The target is large ribosomal subunit protein bL25 from Campylobacter jejuni subsp. doylei, possibly just one domain of it. The site spans a helix, several strands and nearby loops, with hydrophobic patches bordered by charged side chains.

Target sequence: MLEGIVRESIGRKAAKALKRDGYLIANIYGKGLENINAAFKVNEFIKEVRKKTTLIFDVKVGSQTLSVVVVDYQKDPVTAELKHVDLKVAQKGVISKYMVPVKITGTAIGLKNKGVLIQSKRRLKVKCAAENLPNFFELDVSKLDVGDALLVRDIVVPAGVTMIDADRVAVVGVEKAR

Starting minibinder, 66 residues: SIYDKPIGAQVDQAGFFYVMIMNGKDSPEKRRELKEFIRRLISKATDPEDLKELREMLAELERMDQ

Here is the predicted structure of the unmutated complex.
């Protein structure tokens, strides 16, 4: 389990010192929760994220164990180092919004007909409790020919999950190559 | 600067950005930037396991842009 520290000193100078010591700054937040200003050893955080096949992973900060998802990150524009992450607490029984990646499978027929596959939505927004959060939506594109598309309404949504993206929005399609 | 860090640390950060792209936090610019970073690392790395991971990530990013 990934372990982090609760930051005692907040501010630019304290953050800079932690980053020099190999820490990644984290903001941990959730519905009805007070924000936690935390830090993780950057190498340990990266290894945990690279190992996981799930969106949700557990962290220990202070006396708390929390299940979190990575919502965003920032890298330093000059040094290119990972500097900050935003972590959302995935709470059992609490309906919240999440972004779920779309995984494409199969090879579209349209590729043989001078088509190119265009994935216009790489993530979709849902509402659900943490226990119902899917790790991805899978879409099989095998039957798509040039001019065909799969829409949000074509996604099978699991029980307990509400799709927020509009039904008519295109997710993936085959367009004629130039 | 990440470029002053040991090559292993640079490979680790490339892997993180790769996971973010695969999890849908993606754009043509992010893919281009990561491919350039990985190509630089391939030219400098000597660890066979690092080279294997770097080449695998690069191949997938190139397939996504075809």
């Amino acid at each position: 389990m990934l372990e982090g520290i609760v930051r005692e000193s907040i501010g630019r100078k304290a953050a800079k010192a932690l980053k020099r010591d190999g820490y990644l700054i984290a903001n941990i937040y959730g519905k009805g929760l007070e924000n936690i200003n935390a830090a993780f050893k950057v190498n340990e955080f990266i290894k945990e994220v690279r190992k996981k096949t799930t969106l949700i992973f557990d962290v220990k900060v202070g006396s708390q164990t929390l299940s979190v998802v990575v919502v965003d990150y920032q890298k330093d524009p000059v040094t290119a180092e990972l500097k900050h992450v935003d972590l959302k607490v995935a709470q059992k029984g609490v309906i919240s919004k999440y972004m779920v990646p779309v995984k494409i499978t199969g090879t579209a027929i349209g590729l043989k007909n001078k088509g190119v596959l265009i994935q216009s939505k790489r993530r979709l927004k849902v509402k659900c409790a943490a226990e119902n959060l899917p790790n991805f939506f899978e879409l099989d594109v095998s039957k798509l020919d040039v001019g065909d598309a799969l829409l949000v309404r074509d996604i099978v949504v699991p029980a307990g999950v509400t799709m927020i993206d509009a039904d008519r929005v295109a997710v993936v399609g085959v367009e004629k190559a130039r | 600067s990440i470029y002053d860090k040991p090559i292993g640390a640079q490979v680790d950060q490339a892997g993180f950005f790769y996971v973010m792209i695969m999890n849908g936090k993606d754009s043509p610019e992010k893919r281009r930037e990561l491919k350039e970073f990985i190509r630089r690392l391939i030219s400098k790395a000597t660890d066979p396991e690092d080279l294997k991971e770097l080449r695998e990530m690069l191949a997938e990013l190139e397939r996504m842009d075809q």

Every structure and outcome here reflects how a computational model sees the interface, and none comes from an experiment.

## Step 1: K25R

Binder loop residue K25 forms a salt bridge with target D72 but lies near the target's positive R123. What does K to R at position 25 do?

Prediction: The edit is neutral and is not kept. Arginine adds contact with target Y73 and a hydrogen bond to the V71 backbone, while the binder's N-terminus loses contacts. The unchanged charge may explain the unchanged rank.

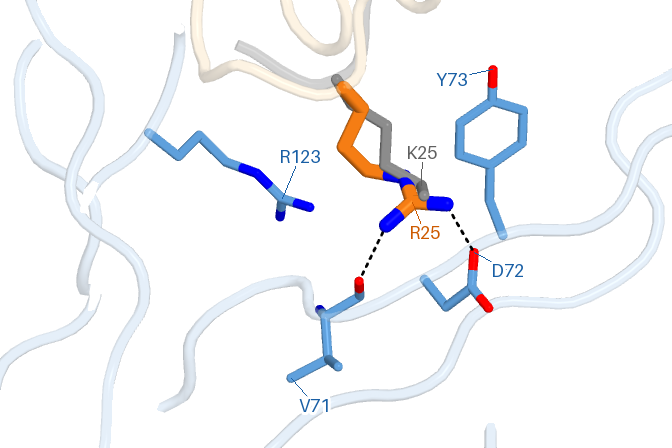
K to R at position 25 beside target V71, D72, Y73 and R123, with the old side chain gray, the new one orange and target residues blue. Dashes in these pictures mark polar contacts in a single prediction; a bond that most other predictions lack is treated as absent in the text.

## Step 2: N23Q

In the binder's first helix, N23 rests against target L55. How does N to Q at position 23 fare?

Prediction: It ranks far better and becomes the working design. Q23 still meets target L55, while binder K25 gains contact with target V70 and V71, including a hydrogen bond to the V70 backbone. The longer side chain may help the adjoining loop settle, though the contacts only partly explain so large a gain.

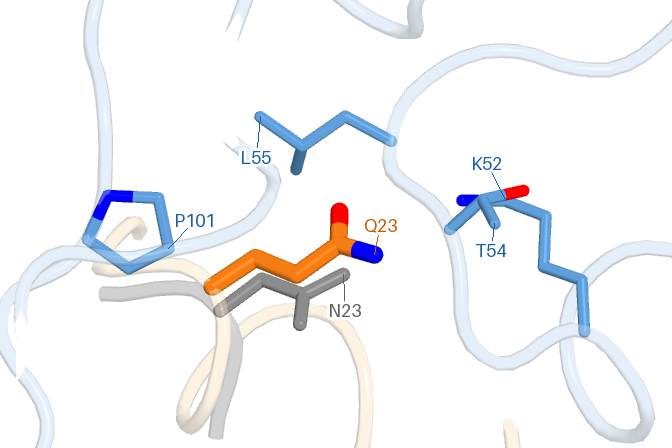
N to Q at position 23, with target K52, T54, L55 and P101.

## Step 3: F16L and G24S

First-helix residue F16 nestles among target F45, I46, V49 and L82, and binder G24 grazes target P101, R122 and R123. What follows from F to L at position 16 together with G to S at position 24?

Prediction: The pair ranks about the same and is set aside. The binder adopts a different pose, with L16 against target A15 and K83 and S24 lacking a stable partner. Leucine therefore cannot be read as a substitute in the original patch.

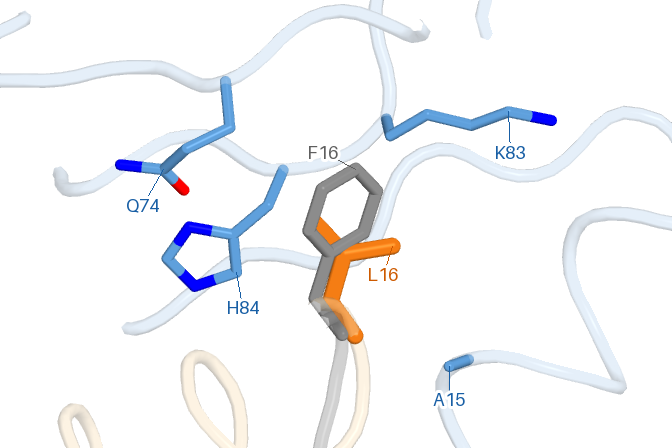
F to L at position 16, with the old binder laid onto the new pose, near target A15, Q74, K83 and H84.

## Step 4: S1N

The binder's S1 touches target T79 and hydrogen-bonds through its backbone to target E81. Does S to N at position 1 matter?

Prediction: The effect is neutral, so serine stays. Asparagine makes the same contacts, probably because a backbone bond depends little on the side chain.

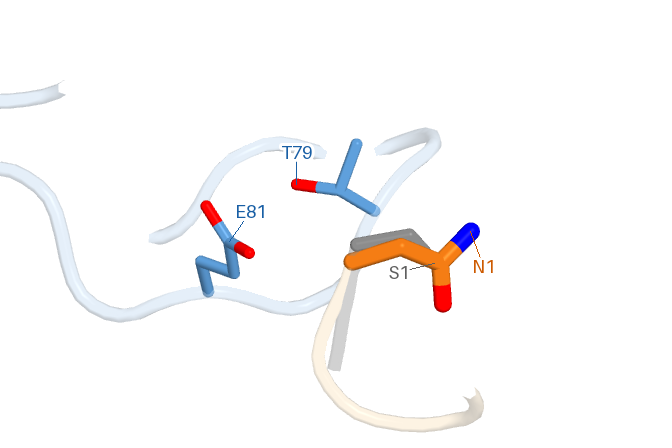
S to N at position 1, with target T79 and E81.

## Step 5: K5Y

K5, in the binder's opening loop, only brushes target E81. What about K to Y at position 5?

Prediction: The design ranks worse and is dropped. Y5 hydrogen-bonds to target E81, but binder Y3 and Q13 lose interactions with target A80, and binder D12 leaves target K47. These losses may outweigh the contacts gained.

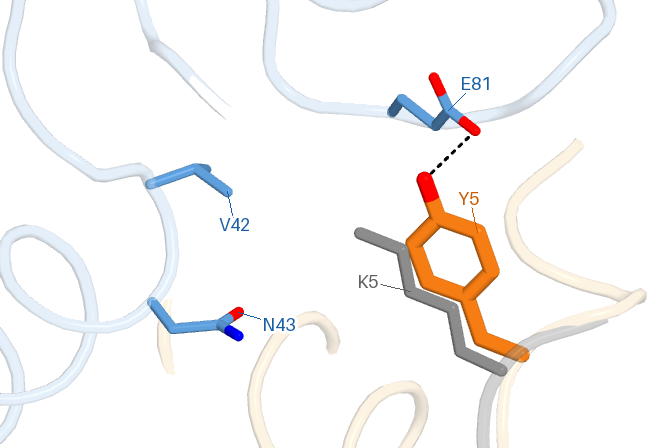
K to Y at position 5, with target V42, N43 and E81.

## Step 6: I2F

Binder I2 lies against target A80, and its backbone hydrogen-bonds to target T79 and E81. How does I to F at position 2 compare?

Prediction: The edit is deleterious, and isoleucine remains. F2 touches target T79 and A80, but the backbone bonds disappear, as does that of binder S1. The ring seems to push the loop out of alignment.

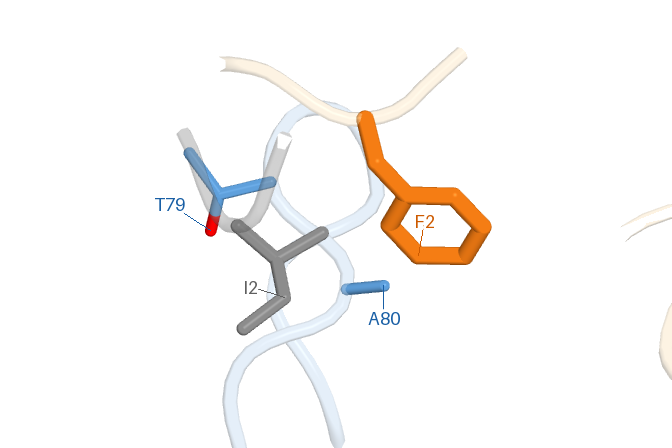
I to F at position 2, with the old binder laid onto the new pose, near target T79 and A80.

## Step 7: K25M

In the working design, K25 contacts target V70 and V71, hydrogen-bonds to the V70 backbone and remains near target R123. What does K to M at position 25 bring?

Prediction: It ranks slightly better and is carried forward. M25 gives up the hydrogen bond and leans on target V70 and Y73, while binder M20 also reaches V70. Unlike lysine or arginine, methionine covers this patch without repelling target R123, which may account for the gain.

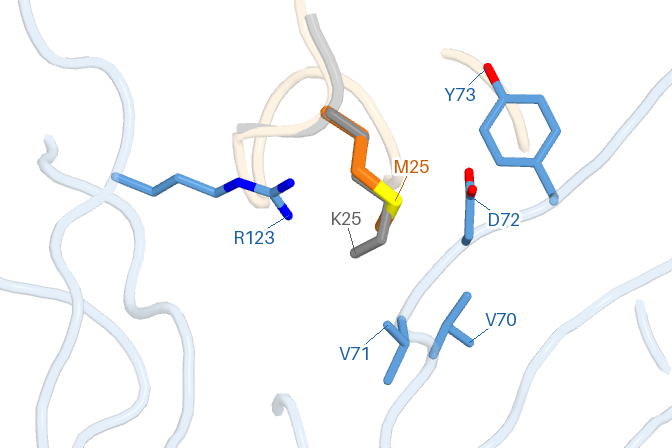
K to M at position 25, with target V70, V71, D72, Y73 and R123.

## Step 8: Y3S and G24D

In the binder's loops, Y3 touches target A80, and G24 skims target P101, R122 and R123. What happens with Y to S at position 3 plus G to D at position 24?

Prediction: The pair ranks far worse and is discarded. S3 meets target T79 and hydrogen-bonds to E81, and D24 touches target M99, but binder S1 and I2 lose backbone bonds to the target. A disturbed N-terminus or the loss of glycine's flexibility could be responsible, and neither edit can be singled out.

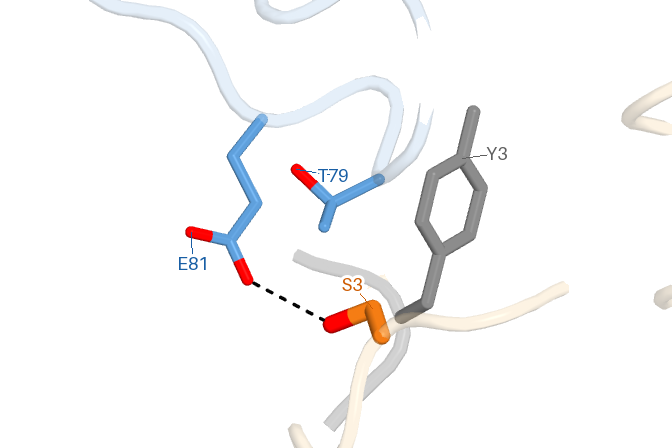
Y to S at position 3, with the old binder laid onto the new pose, near target T79 and E81.

## Step 9: D12Y

On the binder's first helix, D12 contacts target K47 and forms a salt bridge with target R50. Where does D to Y at position 12 rank?

Prediction: It ranks worse, so aspartate stays. Tyrosine lies against target N43 and K47, but the salt bridge is gone. This positive stretch of the target probably prefers an acidic partner.

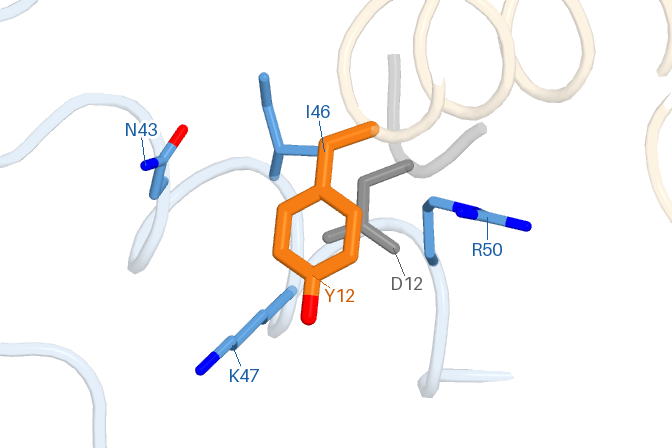
D to Y at position 12, with target N43, I46, K47 and R50.

## Step 10: V19Y

Further along that helix, V19 now makes only glancing contact with target V49 and R50. What comes of V to Y at position 19?

Prediction: The edit is neutral and is not adopted. Y19 reaches target V49, R50 and K52 and hydrogen-bonds to the T54 backbone. Binder M25 loses target Y73, however, which may offset those gains.

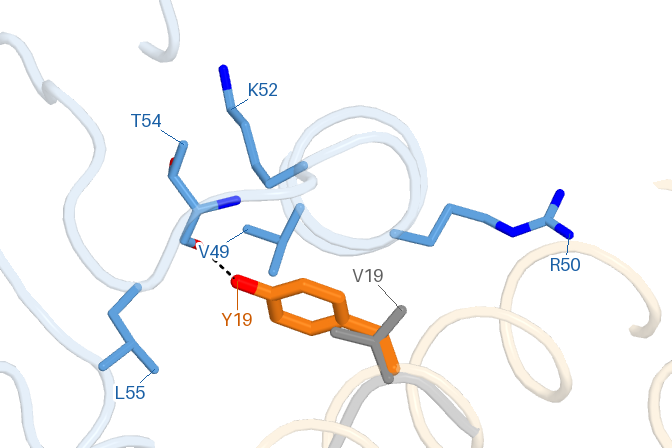
V to Y at position 19, with target V49, R50, K52, T54 and L55.

## Step 11: R31Y

R31, in the binder's second helix, sits near the similarly charged target R122. What is the effect of R to Y at position 31?

Prediction: It is deleterious, and the working design keeps arginine. The like-charge pairing disappears, and Y31 finds no lasting target contact. The interface offers no clear explanation for the decline.

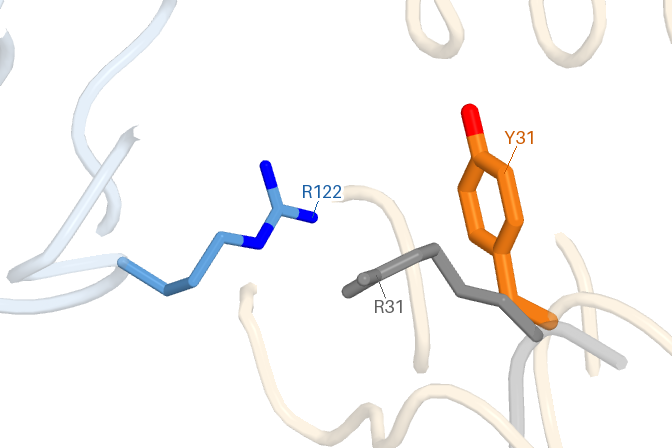
R to Y at position 31, with target R122.

## Step 12: F17M

From the binder's first helix, F17 presses against target Y73 and K75. How does the design respond to F to M at position 17?

Prediction: Its rank is essentially unchanged, and phenylalanine stays. M17 retains target K75 but loses Y73, which binder F16 now touches, perhaps in compensation.

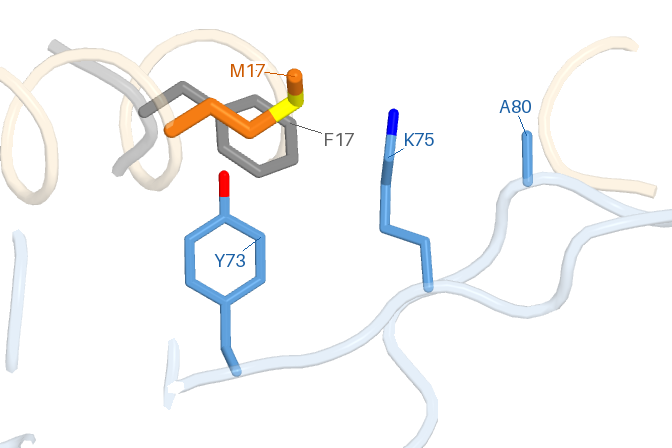
F to M at position 17, with target Y73, K75 and A80.

## Step 13: Q13L and R40Y

Binder Q13, in the first helix, touches target I46 and hydrogen-bonds to the target's A80 backbone. Binder R40, in the second, has no consistent target contact. What do Q to L at position 13 and R to Y at position 40 do together?

Prediction: They are slightly beneficial, and both enter the working design. L13 trades the hydrogen bond for a place against target I46 and L82, while Y40 stays off the interface. Better hydrophobic coverage is a plausible reason, but neither edit is tested alone.

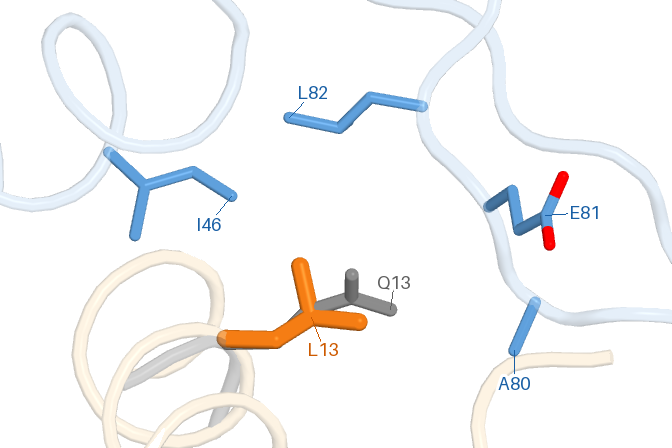
Q to L at position 13, with target I46, A80, E81 and L82.

## Step 14: V11Q

V11, in the binder's first helix, just grazes target R50. What does V to Q at position 11 change?

Prediction: The variant ranks worse and is left behind. Q11 is equally marginal against target R50, so the contacts do not explain the result.

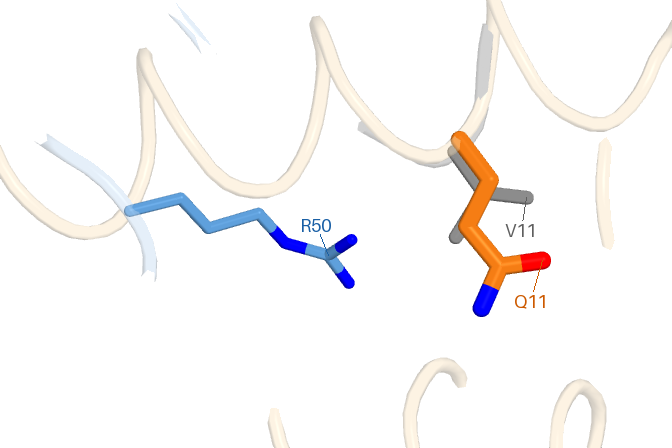
V to Q at position 11, with target R50.

The best design overall carries Q13L, N23Q, K25M and R40Y. It ranks far better than the start, and its interface is predicted with confidence.

Final sequence: SIYDKPIGAQVDLAGFFYVMIMQGMDSPEKRRELKEFIRYLISKATDPEDLKELREMLAELERMDQ

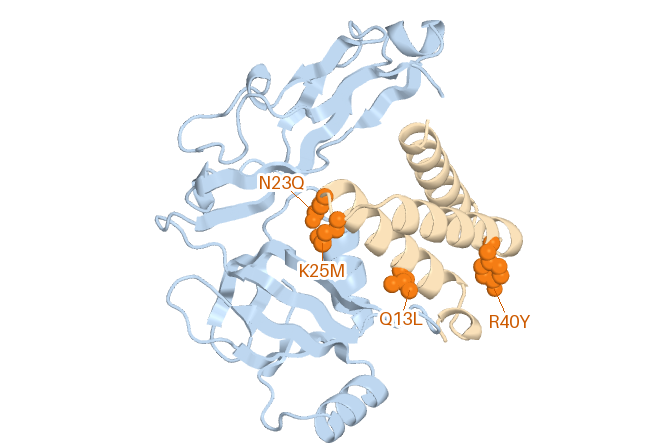
The final complex, with the target pale blue, the binder pale orange and side chains that differ from the start as orange spheres.

For this target, the predictions favor a hydrophobic face on the binder's first helix. Binder L13 and F16 cover the patch formed by target F45, I46, V49 and L82, while binder F17, M20 and loop residue M25 cover the region of target V70, Y73 and K75. Methionine is tolerated at position 17 and slightly preferred over lysine at 25. The strongest gain comes from glutamine at position 23, beside target L55.

Around this core, the favored design pairs acidic side chains with the target's basic ones: binder D12 and E53 with R50, D26 with R122, and E33 with K75. Its N-terminal backbone hydrogen-bonds to target T79 and E81. The predictions disfavor phenylalanine at binder position 2, tyrosine at 5, 12 or 31, glutamine at 11, and serine at 3 combined with aspartate at 24.